# Reading a nanobody interface with the SwnK carrier domain

The starting design was a nanobody (VHH) of 123 residues, set against the carrier domain of the PKS-NRPS hybrid synthetase SwnK from Metarhizium robertsii. All structures and binding outcomes here were computed, not measured.

Target sequence: QPTSELEQRIQAIWSDILGHDRFGIEDNFFRIGGDSVRIIRMQAALEKQLHRPVPTPKLFEHYTIKALAAYLAGTG

Starting nanobody: QVQLVETGGGLVQPGGSLRLSCTASGFDQEMLAWYWVRQAPGKGLEWLSEILTPLVHDSYADSVKGRFTISRDNAKNTLYLQMNSLQPDDTAVYFCAKARALADKQGRNQLYWGQGTQVTVSS

The two are predicted to dock like this:
Amino acid sequence: QPTSELEQRIQAIWSDILGHDRFGIEDNFFRIGGDSVRIIRMQAALEKQLHRPVPTPKLFEHYTIKALAAYLAGTG
Amino acid sequence: QVQLVETGGGLVQPGGSLRLSCTASGFDQEMLAWYWVRQAPGKGLEWLSEILTPLVHDSYADSVKGRFTISRDNAKNTLYLQMNSLQPDDTAVYFCAKARALADKQGRNQLYWGQGTQVTVSS
């Protein structure tokens, strides 16, 4: 259940990458079809939409929608 | 043992074309995703394209959409990347990668990489 604009944007990116929307904001990306190539694809999508760099290691560290949104909201 | 081997790289002039091949061996059935990824000199990895079999999920990065075409020959267990209208900034090592299906007993994804093939586009 995305509760912020960032969570909604991340959810849309994940749905496009994974090819389905059967997940919530606390699901582990790597357990629902994610892998390290899909992390690279997500990084490109996020940088395009947010117009700022997103370091690859942070995407591995913050692997739920909720955690990633919190990280992105906390960085300027 | 699981192995991916890329071939087809080389030197081409701008505007030229190449077809890359990636032959898989040692994989069990139901491998869901095959990817093409590249790494330009001094840069990070860039996802280019993927195909899900038997599904109809062909996806491309914006940077290659319309110029590159991904395809698979199931009988040869080979993935292809047809690259047209190549430009100098397409110069990179090109990798294929393949992900195992999620439905193994441990529920783990396994991702396998080839060793890469060099593509150089030079005027």
């Amino acid at each position: 259940q995305p509760t912020s604009e960032l969570e909604q944007r991340i959810q849309a990116i994940w749905s496009d990458i994974l090819g389905h929307d059967r997940f919530g904001i606390e699901d582990n990306f790597f357990r629902i079809g994610g892998d390290s190539v899909r992390i690279i694809r997500m990084q490109a999508a996020l940088e395009k939409q947010l117009h700022r760099p997103v370091p690859t290691p942070k995407l591995f560290e913050h692997y739920t929608i909720k955690a990633l949104a919190a990280y992105l909201a906390g960085t300027g | 043992q699981v192995q991916l081997v890329e071939t087809g790289g080389g030197l081409v002039q701008p505007g030229g074309s190449l077809r890359l091949s990636c032959t898989a061996s040692g994989f069990d059935q139901e491998m869901l995703a095959w990817y093409w990824v590249r790494q330009a000199p001094g840069k990070g990895l860039e996802w280019l394209s993927e195909i899900l079999t038997p599904l109809v999920h062909d996806s491309y990065a914006d940077s290659v959409k319309g110029r590159f075409t991904i395809s698979r020959d199931n009988a040869k267990n080979t993935l292809y990347l047809q690259m047209n209208s190549l430009q100098p900034d397409d110069t990179a090592v090109y990798f294929c990668a393949k992900a195992r299906a999620l439905a193994d007993k441990q529920g783990r994804n396994q991702l396998y990489w080839g060793q890469g093939t060099q593509v150089t586009v030079s005027s």

Numbering runs sequentially along each chain, with no antibody scheme. Residues belong to the binder unless marked as the target's.

The nanobody met the target largely through its framework. V37 and W113 rested against target V37, L45 against target I40 and W47 against target R41, while D62 formed a salt bridge with target K48.

In CDR1, Y35 lay across target D35, V37 and R38, hydrogen bonding to the aspartate and the arginine. E50 in CDR2 paired with target R38 and R41, and L111 in CDR3 leaned on target S36 and V37. This design was the current lead as the rounds began.

## CDR3 and the surface around target S36

In round 1, variant N109->F had lower predicted affinity than the current lead. N109 had only grazed target F30, G33 and G34, and with phenylalanine the complex could not be modelled reliably. The ring may have been too bulky for a spot so near the target's backbone.

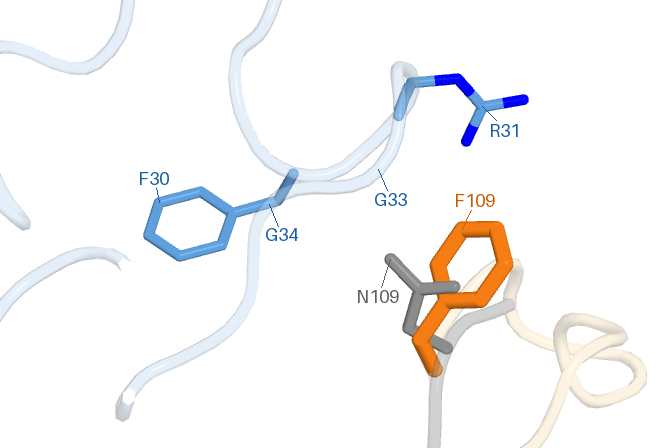
N109->F, with the old side chain in gray, the new one in orange, and target F30, R31, G33 and G34 in blue. The close-ups each come from a single predicted structure, whose polar contacts are dashed; the description keeps to bonds found in a majority of the models.

Round 2 tried L102->I, which did not move predicted binding. Neither side chain at this CDR3 position kept in touch with the target, so shifting a methyl branch probably changed little. The lead kept L102.

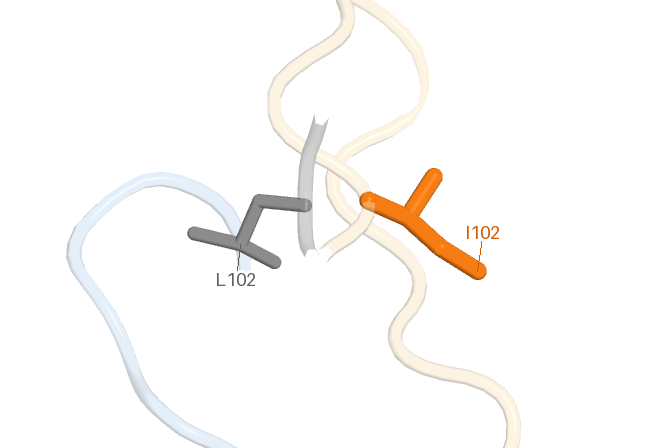
L102->I, with the old binder laid onto the new pose and no target residue near enough to draw.

After A99->V + L102->V in round 3, computed affinity was about the same. Valine at 99 brushed target D35 as alanine had, and position 102 still made no lasting contact. Neither substitution was kept.

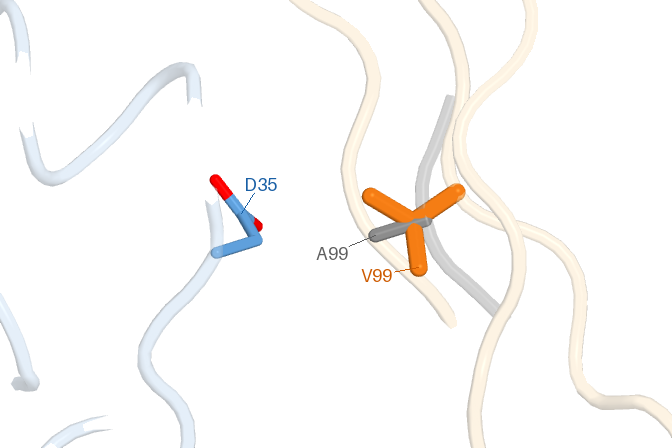
A99->V beside target D35.

Following L102->I + L111->K in round 4, predicted affinity decreased. L111 had covered target S36 and V37, whereas the variant found no dependable placement. Since L102->I alone had been neutral, the likelier cause was the lysine, which would bring a charge against a nonpolar valine.

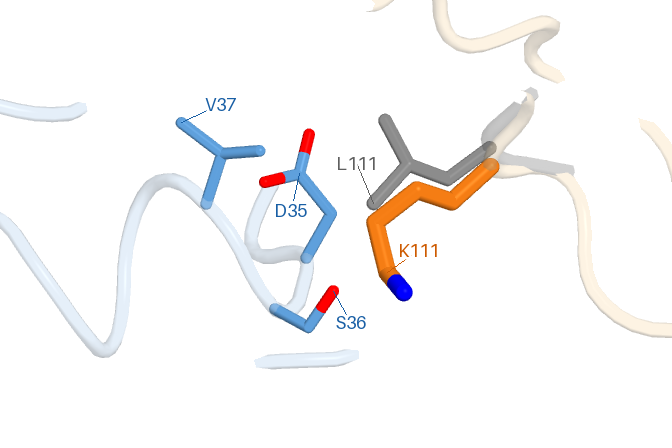
L111->K laid onto the earlier pose, with target D35, S36 and V37.

## CDR1 and target D35, V37 and R38

For the Y35->Q + A97->W variant of round 5, modelled binding deteriorated. Y35 had supplied both hydrogen bonds and a broad ring, while A97, at the base of CDR3, just reached target V37. The variant's pose was uncertain. Loss of the ring, crowding by tryptophan, or both could have been responsible.

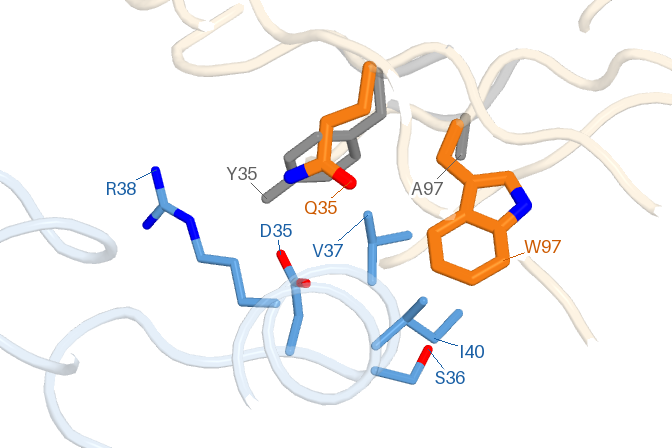
Y35->Q + A97->W laid onto the earlier pose, with target D35, S36, V37, R38 and I40.

In round 6, variant Y35->R had lower predicted affinity than the current lead, and no trustworthy pose emerged. Arginine could in principle pair with target D35, but it probably suited the neighbouring target V37 and R38 less well than an uncharged aromatic ring.

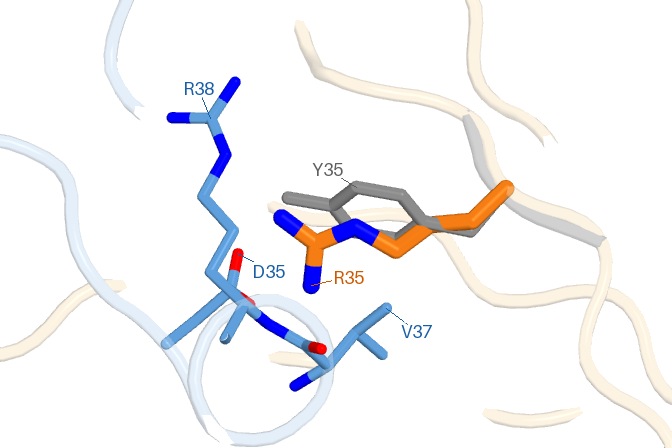
Y35->R laid onto the earlier pose, with target D35, V37 and R38.

Round 7 tried A33->R + D104->F, which improved predicted binding and became the current lead. A33 had been out of steady reach of the target, while R33 lay against target R38. Arginines can stack despite their like charges, particularly with acidic groups nearby. Position 104 in CDR3 made no lasting contact before or after, but this round could not divide the credit.

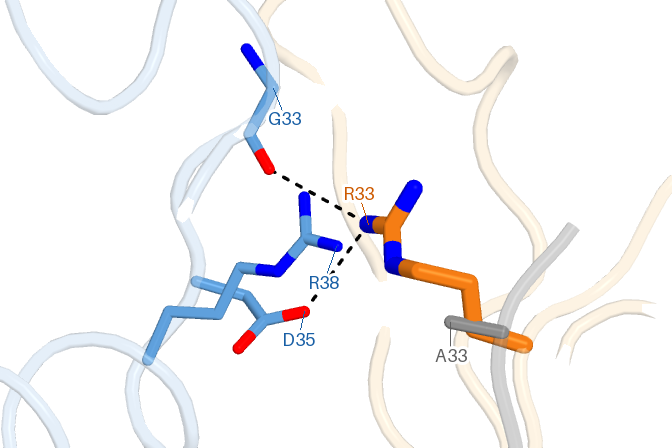
A33->R with target G33, D35 and R38.

After Q29->F in round 8, expected affinity was about the same. Neither residue at this CDR1 position engaged the target. A contact that W47 made with target V37 in the current lead disappeared at no evident cost, and Q29 stayed.

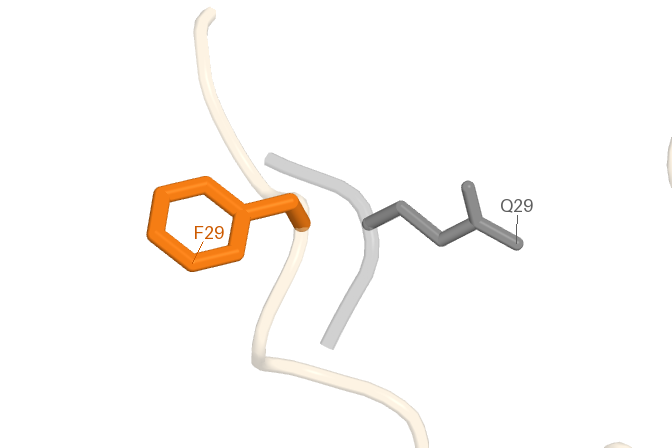
Q29->F, with no target residue close enough to show.

## The edge of CDR3 and the charge in CDR2

Following A103->D in round 9, predicted affinity decreased. The CDR3 alanine had skimmed target I32 and G33, and aspartate held no steady contact. A carboxylate may be unwelcome beside that nonpolar patch, although such faint contacts explain the result only weakly.

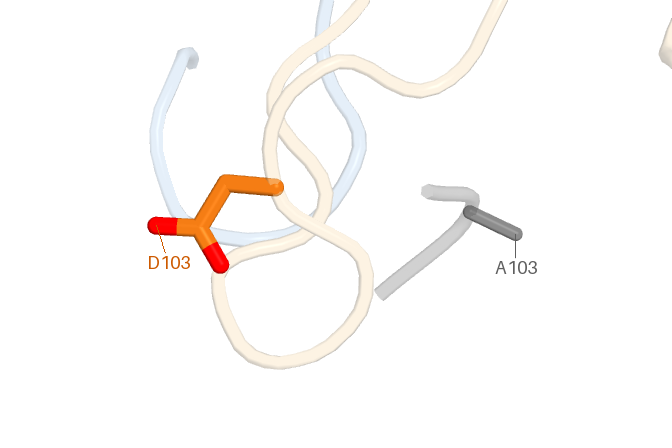
A103->D, with the old binder laid onto the new pose and no target residue within drawing range.

For the E50->Y + G107->A variant of round 10, modelled binding deteriorated sharply, and the binder could not be placed with confidence. G107 in CDR3 had made no stable contact, whereas E50 had formed salt bridges with target R38 and R41. Removing that negative charge was the more plausible cause, though it was not tested alone.

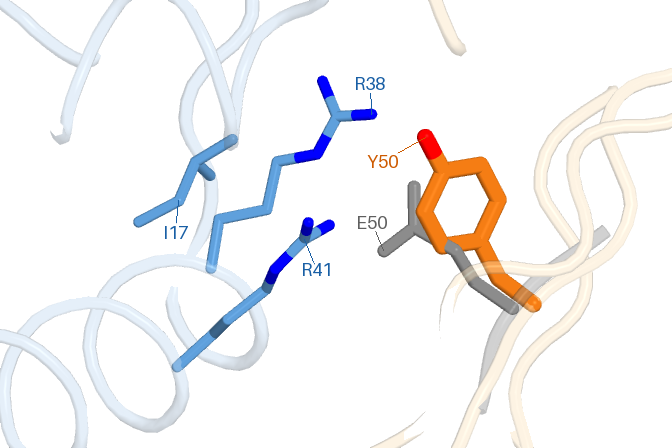
E50->Y laid onto the earlier pose, with target I17, R38 and R41.

## Around target R38

In round 11, variant R33->S had lower predicted affinity than the current lead. Serine hydrogen bonded to target R38, and Y35 regained its own hydrogen bond to that residue, but the long side chain's packing was gone. With F104 unchanged, this suggested that R33 itself mattered, and that extra hydrogen bonds need not repay lost surface contact.

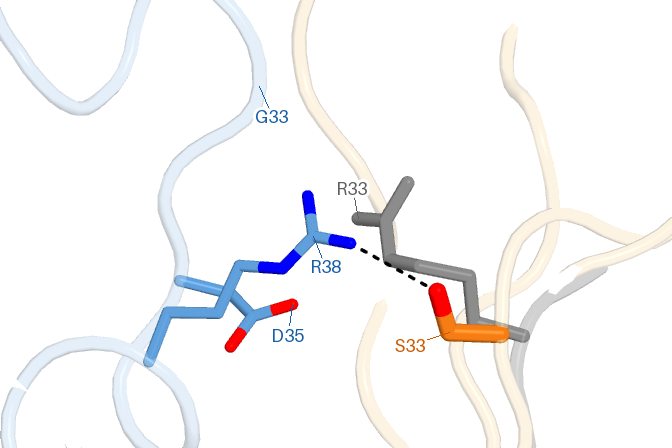
R33->S with target G33, D35 and R38.

Round 12 tried R33->L + F104->D, which impaired predicted binding. Leucine still lay against target R38, now without a like charge, and position 104 remained out of steady contact. Y35 bonded to target R38 again and A103 met target R31, while W47 left target V37. These mixed changes did not clearly explain the decline, and the lead kept R33 and F104.

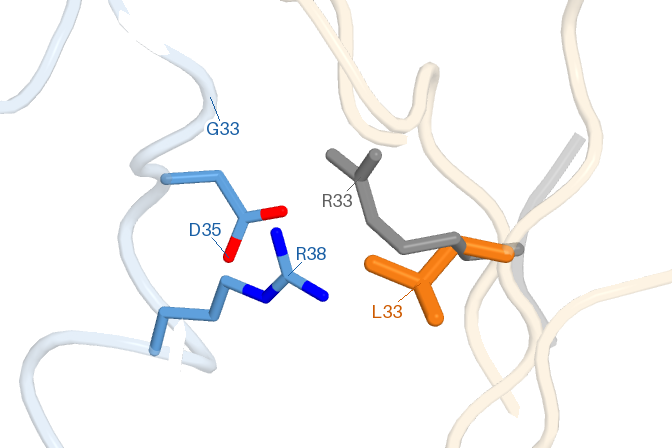
R33->L with target G33, D35 and R38.

After L52->E in round 13, computed affinity was higher, and the variant became the current lead. Leucine had made no lasting contact, but glutamate formed a salt bridge with target R38. Y35 also recovered its hydrogen bond to that arginine, while W47 lost touch with target V37. Another acid in CDR2, alongside E50, probably matched this basic patch better and may have offset the charge of R33.

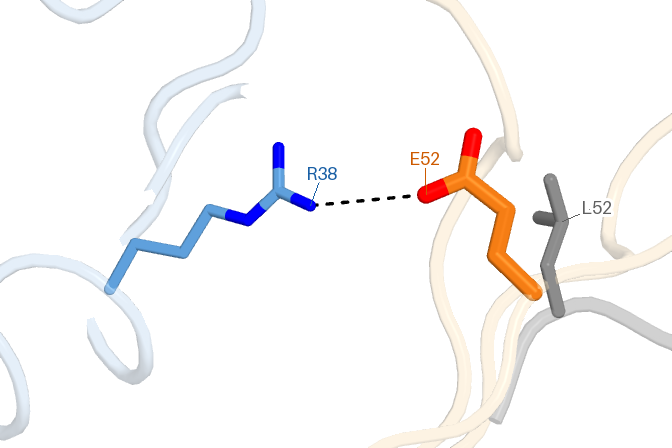
L52->E beside target R38.

## CDR2, CDR3 and the stretch from target F30 to V37

Following E50->Q + N109->L in round 14, predicted affinity decreased steeply, and no reliable pose was found. Glutamine kept the shape of E50 but lacked the charge that had paired with target R38 and R41. Leucine replaced an asparagine lying lightly against target F30, G34 and S36. Either change could have hurt, though the size of the drop echoed the earlier variant lacking E50.

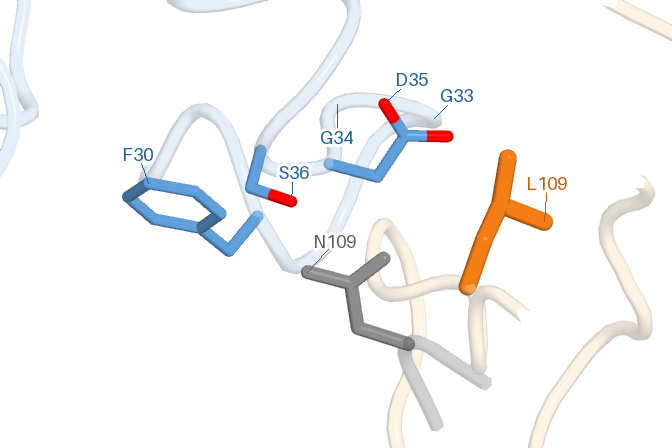
N109->L laid onto the earlier pose, with target F30, G33, G34, D35 and S36.

For the N109->S + L111->N variant of round 15, modelled binding improved, and both substitutions entered the current lead. Where N109 had made only glancing contact, S109 nestled against target F30 and F60 and hydrogen bonded with target S36, including backbone to backbone. L111 had simply rested on target V37. N111 lay against target D35 and hydrogen bonded to it, to target S36, and to the backbone of target S36 and V37.

Elsewhere, F104 reached target G33 and W113 reached target I40, while Y35 gave up its bond to target R38. Compact polar side chains seem to have let CDR3 settle closer, though neither substitution was tested alone.

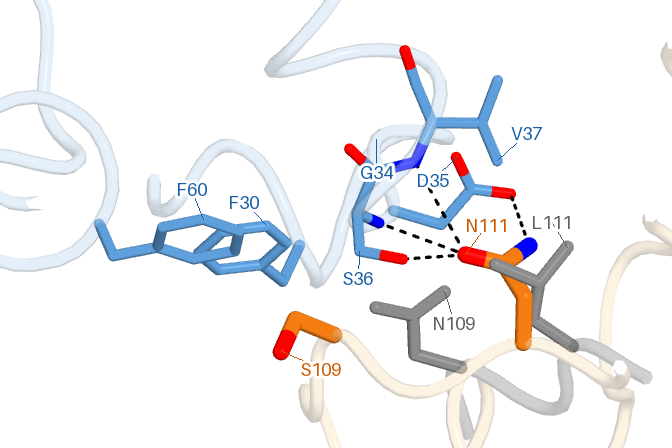
N109->S + L111->N with target F30, G34, D35, S36, V37 and F60.

In round 16, variant G107->E had lower predicted affinity than the current lead. Glycine had grazed target N28, F30 and R31, and glutamate brushed only target F30. F104 lost target G33, and S109 lost both its packing against target F30 and its backbone-to-backbone bond with target S36. Glycine's small size or flexibility may have been what allowed the loop to lie close.

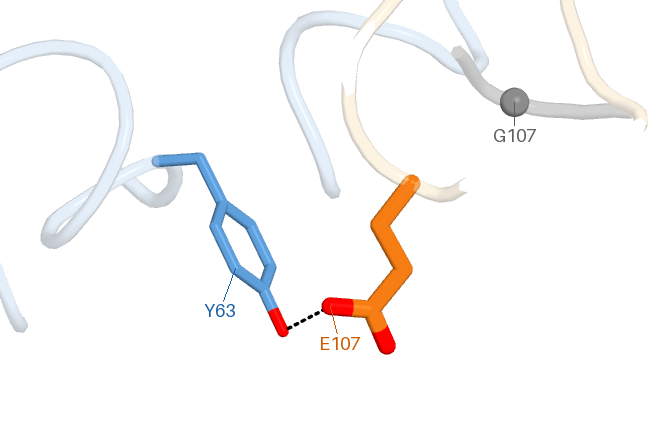
G107->E, with the old binder laid onto the new pose and target Y63 drawn.

## Position 35 in CDR1

Round 17 tried Y35->L, which greatly impaired predicted binding. Tyrosine had hydrogen bonded to target D35 and spanned target D35, V37 and R38, while the leucine variant had no dependable pose. Hydrophobicity alone apparently could not replace the flat ring and its hydroxyl.

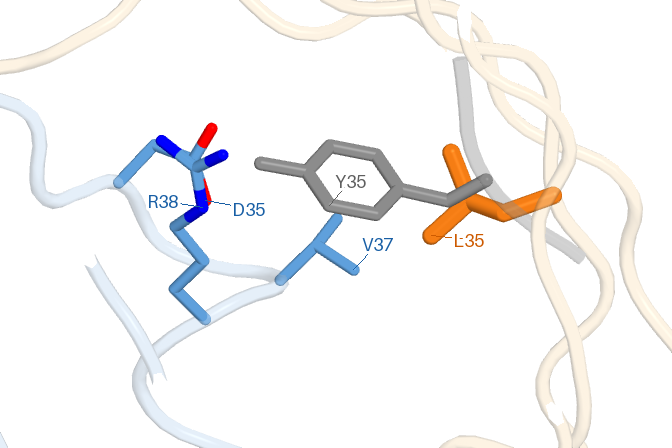
Y35->L laid onto the earlier pose, with target D35, V37 and R38.

## The whole interface

The best design of the series came from round 15 and carried A33->R + L52->E + D104->F + N109->S + L111->N. Its predicted binding was far better than that of the start, and its interface was modelled with confidence.

Final nanobody: QVQLVETGGGLVQPGGSLRLSCTASGFDQEMLRWYWVRQAPGKGLEWLSEIETPLVHDSYADSVKGRFTISRDNAKNTLYLQMNSLQPDDTAVYFCAKARALAFKQGRSQNYWGQGTQVTVSS

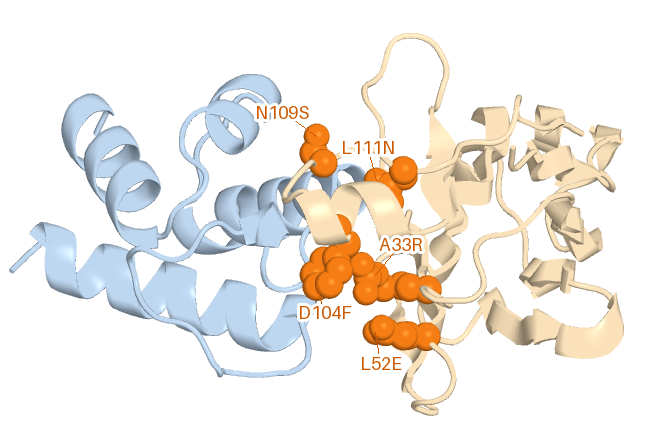
The final complex, with the target in pale blue, the binder in pale orange, and side chains that differ from the start as orange spheres.

In this model, R33 also formed a salt bridge with target D35 and a hydrogen bond to the backbone of target G33, which may explain why arginine outperformed serine. F104 lay against target I32 and G33, and Q106 made a backbone hydrogen bond with target R31.

The predictions favor a binder that meets target R38 and R41 with acids at 50 and 52, lays a tyrosine at 35 across target D35, V37 and R38, and reaches target D35 with an arginine at 33. In CDR3 they favor serine at 109 together with asparagine at 111, bonding around target S36, and glycine at 107. Framework L45, W47 and W113 supply nonpolar contact and D62 pairs with target K48, although none of these was varied.

The predictions disfavor replacing Y35, bulky hydrophobic residues at 109, and acids at 103 or 107. Paired substitutions also argue against removing the charge at 50 or putting lysine at 111. Positions 29, 99 and 102 made little difference with the side chains tried.